# Reshaping a minibinder against a pterin pyrophosphokinase

The surface this binder covers runs across a helix, a strand and neighboring loops of 2-amino-4-hydroxy-6-hydroxymethyldihydropteridine pyrophosphokinase, a folate-pathway enzyme from Gammaproteobacteria. It mixes leucine, isoleucine, valine and proline with charged side chains.

Target sequence: MAVVYISLGSNLDDPKQHVLSALQQLGLIPQTKLVSHSSLYNTPPMGGKQQPNYINAVAELQTDLSPSELFEEIIMLEKRHGRRREGARWDSRTLDLDILLYGLETVNLPTLIIPHPGITTRAFVLLPLLEIAPEVCLPSMEPLVNYLARVDKTGIFILKGEIVASEKEERAI

Starting binder, 80 residues: QRESEESLRALFYLFLLQEFLQLAANGDEELQEIFFDALEAYARANQAFKKGNLDEFRSLADRLARLIEEQRKRYKKRNR

Folding the sequences together gives this model.
């Protein structure tokens, strides 16, 4: 099985519920299991426009699916959340799922780039990713923590009451 | 000695991360900034430990401990 990190984001139509539902559905993908997920992060919209804040999280999966097979499952999941409605106020941003890393592999296809191009520059990716995978590196073996100080974290905060991987199992004492 | 350091590291990081996430969820921007700095120190300490750089690990763990204590003091003051 390969270790995979997925970014989740939503800013429309109850974004917290879209992200929570998507987390459950990631664990139902064939030949795949949900290992862990980050807290939910509230992120201000880019550009200063009057838009809802985003809810962001990162999930850790283990899968026997290839990158392309997993990508097809991800697209189908997004479509279930982002189906257009009459009146045309839906857009493809109801739920965004991105493959951040697929083990140490690199993929460079027209529709699928891994590592995700935004992984080193987006605080709403780096913060949740490093929360659950503090040791994570790019395929070059460069630690992703090296980028955390460089990103703008203004206005980002963790939602109160969200379950972290440190529930009852994480006590060392 | 090595086993003692590994046990201390695990206990240290688990309590620090859990406490940070709980306190940061209160939405105070200053507490969030301390949390983000602590997360970076936590992540770098994990890298140092993985590479066997024990001096760097201890330095980062000490820094993390100070950030946690500062956050605890601020959380306590805010809730009074």
């Amino acid at each position: 099985m390969a270790v995979v990190y997925i970014s989740l984001g939503s800013n429309l139509d109850d974004p917290k519920q879209h992200v929570l539902s998507a987390l459950q559905q990631l664990g139902l993908i064939p030949q795949t299991k949900l290992v862990s997920h980050s807290s939910l992060y509230n992120t201000p919209p880019m550009g200063g426009k009057q838009q809802p804040n985003y809810i962001n999280a990162v999930a850790e999966l283990q899968t026997d699916l290839s990158p392309s097979e997993l990508f097809e499952e991800i697209i189908m999941l997004e479509k279930r959340h982002g189906r257009r409605r009459e009146g045309a106020r839906w857009d493809s941003r109801t739920l965004d799922l991105d493959i951040l890393l697929y083990g140490l592999e690199t993929v460079n296809l027209p529709t699928l780039i891994i590592p995700h191009p935004g992984i080193t520059t987006r605080a709403f990716v780096l913060l949740p990713l490093l929360e659950i995978a503090p040791e994570v590196c790019l395929p070059s073996m460069e630690p992703l923590v090296n980028y955390l100080a460089r990103v703008d974290k203004t206005g980002i905060f963790i939602l109160k009451g969200e379950i972290v991987a440190s529930e009852k199992e994480e006590r060392a004492i | 000695q090595r086993e003692s350091e590994e046990s201390l590291r695990a206990l240290f990081y688990l309590f620090l991360l859990q406490e940070f996430l709980q306190l940061a969820a209160n939405g105070d921007e200053e507490l969030q900034e301390i949390f983000f700095d602590a997360l970076e120190a936590y992540a770098r300490a994990n890298q140092a430990f993985k590479k066997g750089n024990l001096d760097e690990f201890r330095s980062l763990a000490d820094r993390l401990a100070r950030l946690i204590e500062e956050q605890r003091k601020r959380y306590k003051k805010r809730n009074r």

The binder's second helix makes most of the initial contacts, with help from the first. Every structure and binding change here comes from computer prediction, and none from the bench. Each candidate is compared with the parent sequence, the best design up to that point, and all substitutions are in the binder.

## 1. D28N + F35Y

D28N + F35Y gives a better predicted binder. In helix 2, Tyr35 rests against target Ile158 as Phe35 did, while loop position 28 makes no lasting contact in either form. The binder shifts, bringing its Gln22 onto target Ile158 and its Leu21 off target Glu131. Tyrosine preserves the aromatic packing, but the gain cannot be assigned to either substitution. Both enter the parent sequence.

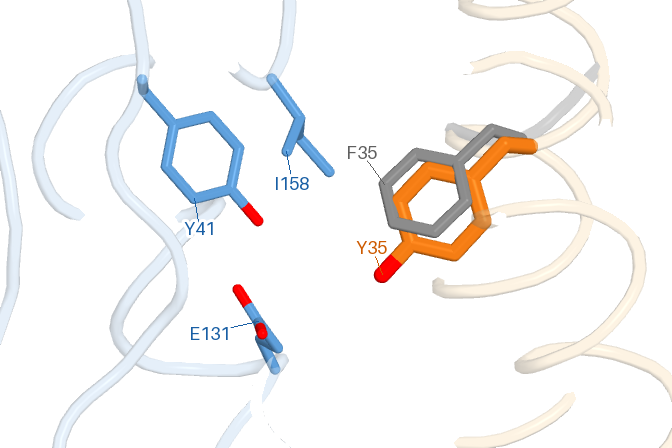
F35Y beside target Tyr41, Glu131 and Ile158, with the old side chain gray, the new one orange and target residues blue. In every panel, a dashed line is a polar contact in that particular model; some don't hold up in repeat predictions, and the text doesn't count them.

## 2. L39V + Q47V

The calculation disfavors L39V + Q47V. Leu39, in helix 2, reaches target Leu127 and Glu131, and the shorter valine loses both. Further along, Val47 lies against target Glu135 and Pro143 but cannot make glutamine's hydrogen bond to the Glu135 backbone. Either loss could matter, and the parent sequence stays.

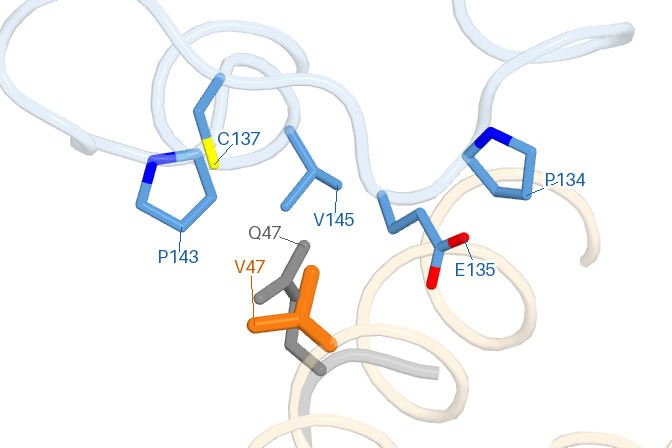
Q47V with target Pro134, Glu135 and Pro143.

## 3. Q18F + E40D + K76R

Q18F + E40D + K76R is predicted to boost binding greatly. Positions 18 (helix 1) and 76 (helix 3) have no persistent target contact before or after. In helix 2, Glu40 leans on target Leu148, whereas Asp40 only grazes it and Val145.

The gains appear elsewhere: binder Gly27 forms a backbone-to-backbone hydrogen bond with target Ile158, and binder Tyr35 packs against and hydrogen-bonds to target Tyr41. Shortening an acid beside a hydrophobic patch may let the binder settle, though no substitution is tested alone. All three are carried forward.

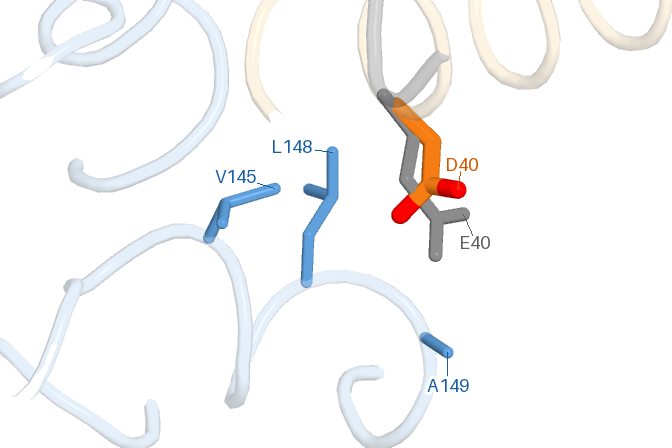
E40D next to target Val145, Leu148 and Ala149.

## 4. Y42F + R44K

Y42F + R44K is a far poorer predicted binder, with no reliable docked arrangement. In the parent's helix 2, Tyr42 covers target Pro134, while Arg44 lies on target Val145 and hydrogen-bonds to its backbone and to Asn146. Phenylalanine drops a hydroxyl, and lysine keeps the charge but loses the branched guanidinium group. Which matters more is unresolved, and neither is kept.

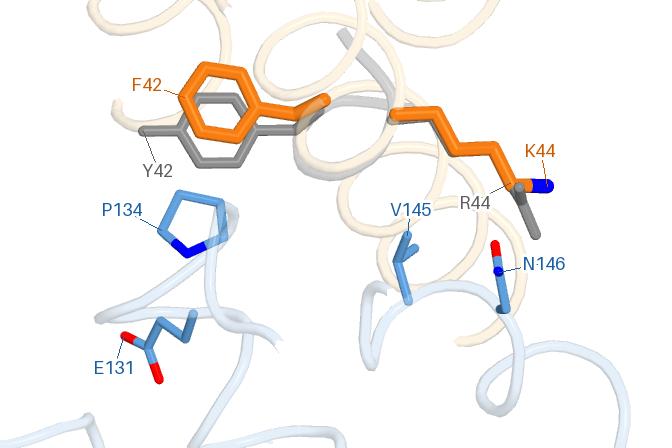
Y42F + R44K, overlaid on the parent's pose, near target Pro134, Val145 and Asn146.

## 5. N26A + F36G + R44K

N26A + F36G + R44K is computed to be strongly unfavorable and is discarded. The model cannot place this candidate with confidence. The parent's loop residue Asn26 hydrogen-bonds to the backbone of target Lys160, and its Phe36 sits against target Leu127, Lys153 and Ile156. Glycine removes that ring and tends to destabilize helices. It is a plausible cause, but R44K also appears in the preceding candidate.

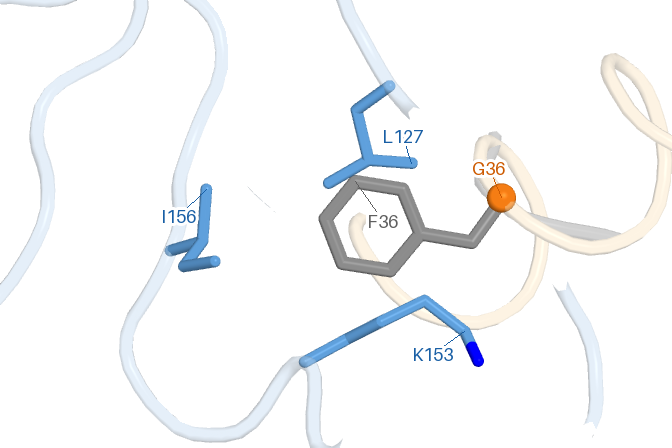
F36G, overlaid on the parent's pose, with target Leu127, Lys153 and Ile156.

## 6. L23K + A43K

With L23K + A43K, the binder is predicted to bind much more weakly, and no dependable pose emerges. Leu23, in helix 1, originally touches target Lys160, so lysine here could bring like charges together. Ala43, in helix 2, fits against target Pro134 and Val145, where a long, charged side chain may lack room. The parent sequence is unchanged.

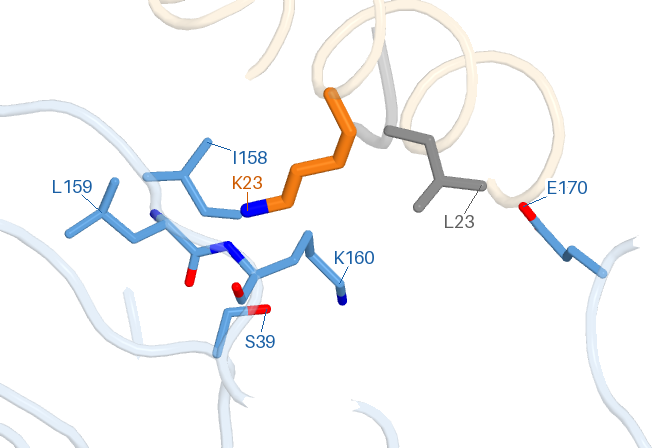
L23K, overlaid on the parent's pose, near target Ile158, Leu159 and Lys160.

## 7. Q22R + N26A

Q22R + N26A is favored by the calculation. Gln22, in helix 1, hydrogen-bonds to target Glu131 and Lys160 and touches Ile158. Arg22 keeps the Ile158 contact, forms a salt bridge with Glu131 and hydrogen-bonds to target Ser39. A long, positive side chain suits this pairing of a hydrophobic surface with an acid, which probably explains the gain.

Ala26 still touches target Lys160, without asparagine's hydrogen bond. Elsewhere, binder Phe18 now meets target Glu131, and binder Arg44 loses its hydrogen bonds. Both substitutions join the parent sequence.

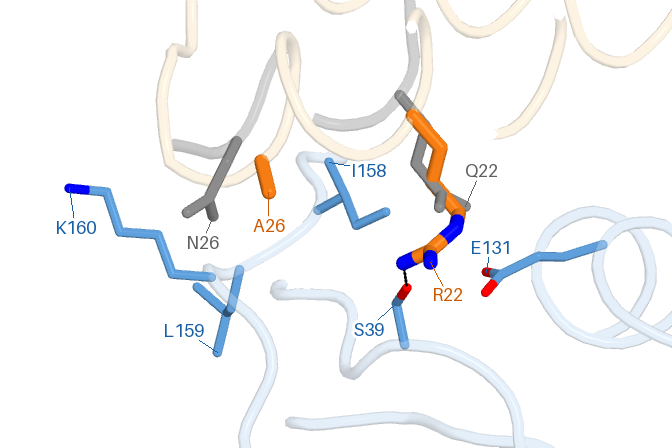
Q22R + N26A with target Ser39, Glu131, Ile158 and Lys160.

## 8. F36Y + N46L + Q47A

F36Y + N46L + Q47A is predicted to diminish binding. Tyr36 retains target Leu127 and Lys153 but trades packing on Ile156 for a hydrogen bond to its backbone. Leu46 adds target Glu135 to asparagine's Pro134 contact, while Ala47 loses all of glutamine's contacts. Binder Phe18 and Tyr35 also lose their packing on target Glu131 and Tyr41, respectively. The new interactions apparently fail to offset these losses, so the candidate is dropped.

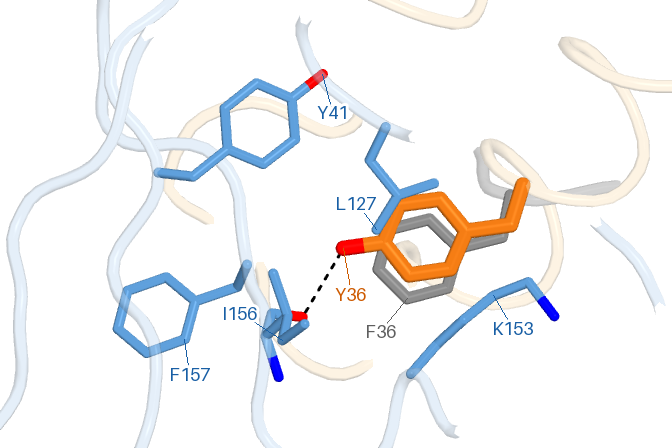
F36Y among target Leu127, Lys153 and Ile156.

## 9. F18L + G27H + F36L

The calculation strongly disfavors F18L + G27H + F36L and finds no convincing pose. The leucines replace aromatic rings that meet target Glu131 and the Leu127 patch. Histidine adds bulk where the binder's loop pairs with the backbone of target Ile158, a close approach that may need glycine's flexibility. Any of these could be responsible, and none is retained.

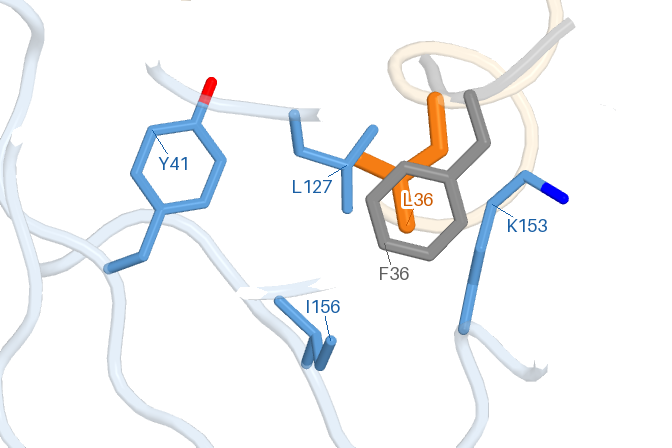
F36L with target Tyr41, Leu127, Lys153 and Ile156.

## 10. Q47V + K77E

Q47V + K77E leaves predicted binding about the same. Val47 keeps the packing on target Glu135 and Pro143 without the hydrogen bond, and binder Lys50 gains contact with Glu135. Position 77, in helix 3, stays clear of the target. The hydrogen bond seems dispensable, but the parent sequence stands.

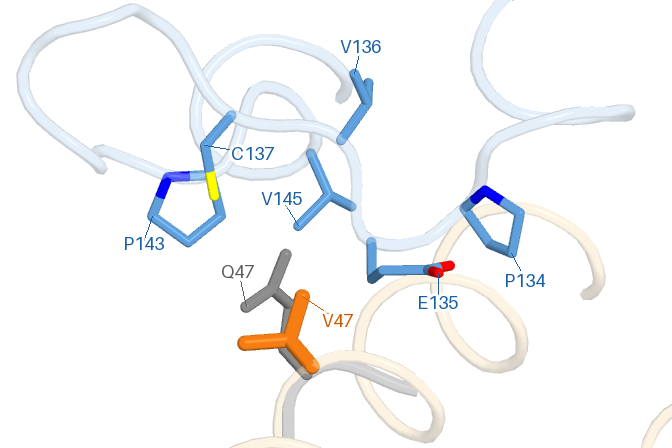
Q47V near target Glu135, Cys137 and Pro143.

## 11. Q47V + R66D

Q47V + R66D is computed to be roughly neutral and is not adopted. Val47 again touches target Glu135 and Pro143, and position 66 in helix 3 makes no regular contact with either charge. This repeated tolerance of valine points to L39V as the likelier liability in candidate 2, although the parent sequence differs.

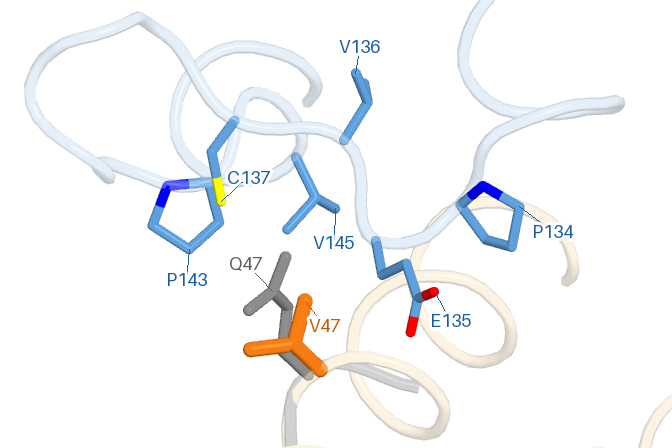
Q47V alongside target Pro134, Glu135 and Pro143.

## 12. R22F + E29V

R22F + E29V makes a much poorer predicted binder. Phe22 lies against target Ser39, Glu131 and Ile158 but offers neither arginine's salt bridge nor its hydrogen bond. Val29, in helix 2, touches target Phe157 as glutamate did. Binder Phe18 and Tyr35 lose packing too, despite new contacts from binder Arg44 and Asn46. Filling the space at position 22 probably cannot replace the polar interactions, and the parent sequence remains.

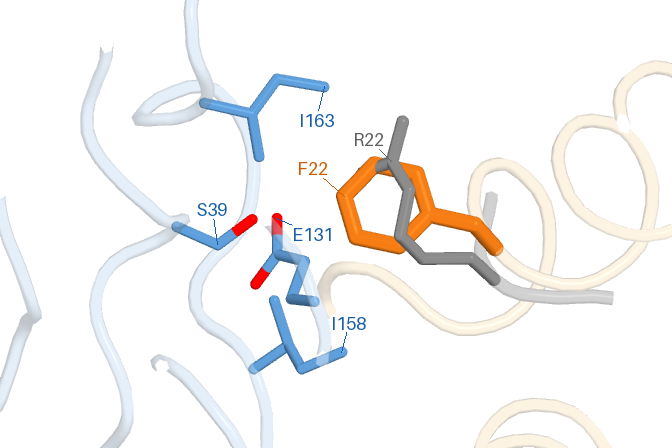
R22F with target Ser39, Glu131 and Ile158.

## 13. F15Y + L60N

Predicted binding is essentially unchanged by F15Y + L60N. Neither position 15 in helix 1 nor position 60 in helix 3 engages the target consistently, before or after. Binder Arg44 regains its hydrogen bond to the target Val145 backbone with no evident benefit. Neither substitution is carried forward.

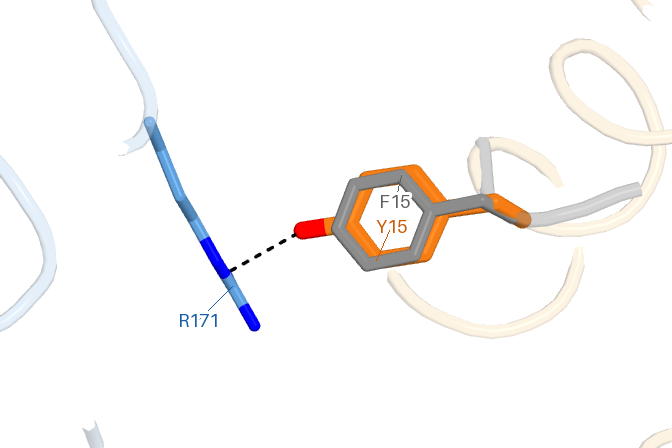
F15Y and target Arg171.

## 14. Y35E + L39I + N46D

Y35E + L39I + N46D is predicted to diminish binding sharply, leaving the pose uncertain. Glutamate replaces the ring that meets target Tyr41 and Ile158. Isoleucine reshapes the side chain nestled against target Leu127, Leu130 and Leu148, and aspartate adds a charge at the contact with target Pro134, near acidic Glu135. New acids plausibly suit this surface poorly, though the effects cannot be separated. The candidate is set aside.

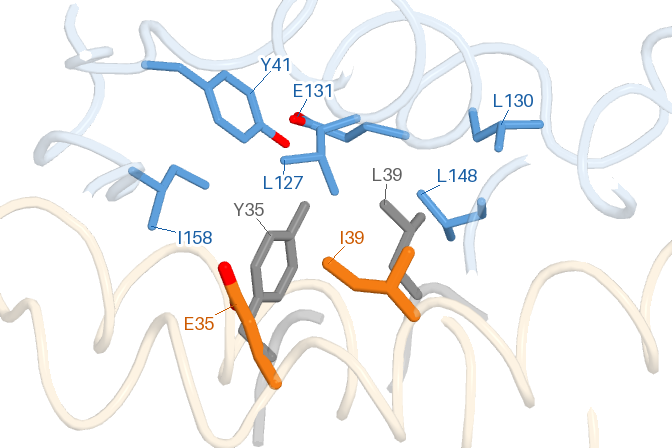
L39I + Y35E, overlaid on the parent's pose, with target Tyr41, Leu127, Leu130, Leu148 and Ile158.

## 15. K51R + R58Y

The calculation rates K51R + R58Y about level with the parent sequence, which is kept. Lys51, in helix 2, has no stable contact, and arginine merely brushes target Cys137, Met141 and Pro143. Position 58, in helix 3, remains out of contact. Binder Arg44 recovers its hydrogen bonds to target Val145 and Asn146, again without a clear gain.

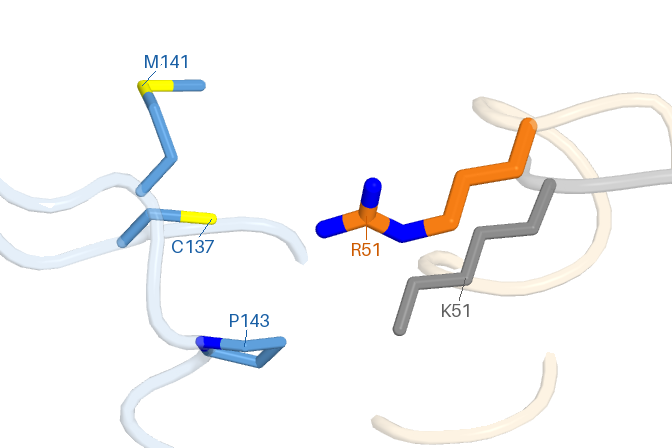
K51R beside target Cys137, Met141 and Pro143.

## 16. R44E + Q47I

R44E + Q47I is computed to be highly unfavorable, with no trustworthy pose, and is not kept. Glutamate reverses the charge of the residue lying on target Val145, while isoleucine replaces glutamine beside target Glu135 and Pro143. Because the similar valine is tolerated at position 47, R44E is the stronger suspect.

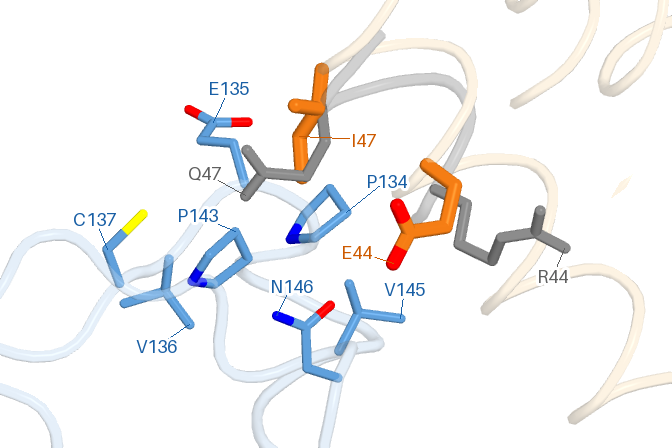
Q47I + R44E, overlaid on the parent's pose, near target Glu135, Pro143, Val145 and Asn146.

## 17. F18A + F36K

F18A + F36K is predicted to bind far more weakly. Ala18 loses target Glu131, Lys36 loses target Leu127, Lys153 and Ile156, and the binder adopts a different pose. Lysine is probably ill suited to a hydrophobic patch bordered by another lysine, although removing the ring at position 18 may contribute. The parent sequence stays.

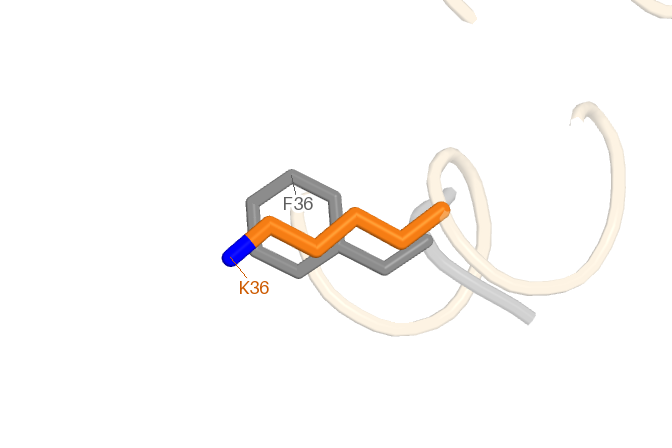
F36K, with the old binder laid onto the new pose and no target residue close enough to draw.

## The resulting design

Candidate 7 is the best overall and a far better predicted binder than the start. It carries Q18F + Q22R + N26A + D28N + F35Y + E40D + K76R, and its interface is modelled with confidence.

Final sequence: QRESEESLRALFYLFLLFEFLRLAAAGNEELQEIYFDALDAYARANQAFKKGNLDEFRSLADRLARLIEEQRKRYRKRNR

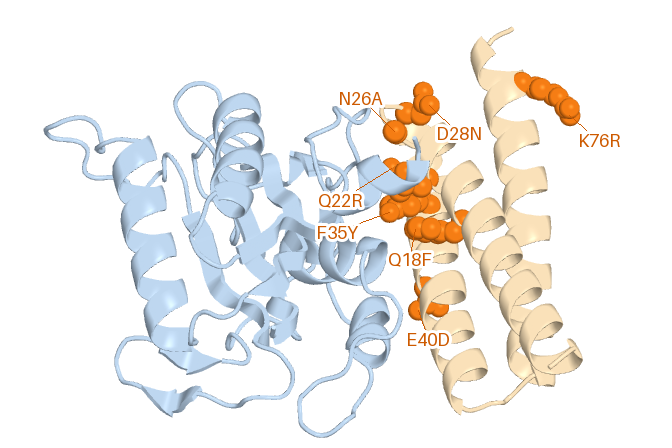
The final complex, with the target pale blue, the binder pale orange and side chains that differ from the start as orange spheres.

## What this target wants

The predictions favor a hydrophobic center on binder helix 2: Phe36 against target Leu127, Lys153 and Ile156, Leu39 against target Leu127, Leu130 and Leu148, and a small Ala43 against target Pro134 and Val145. Around it, they favor Tyr35 with its ring and hydroxyl on target Tyr41, Arg22 pairing with target Glu131 and Ser39, and Gly27 meeting the target Ile158 backbone.

Binder Phe18, Tyr42 and Arg44 are also worth preserving. Every candidate replacing them fares much worse in the calculation, although Arg44's hydrogen bonds come and go without tracking the outcome. Binder position 47 accepts glutamine or valine, and the helix 3 positions sampled appear to matter little.

The predictions argue against shrinking or charging the hydrophobic center, crowding binder positions 27 and 43, or giving up the salt bridge at position 22. Since substitutions always come in groups, each of these preferences is an inference.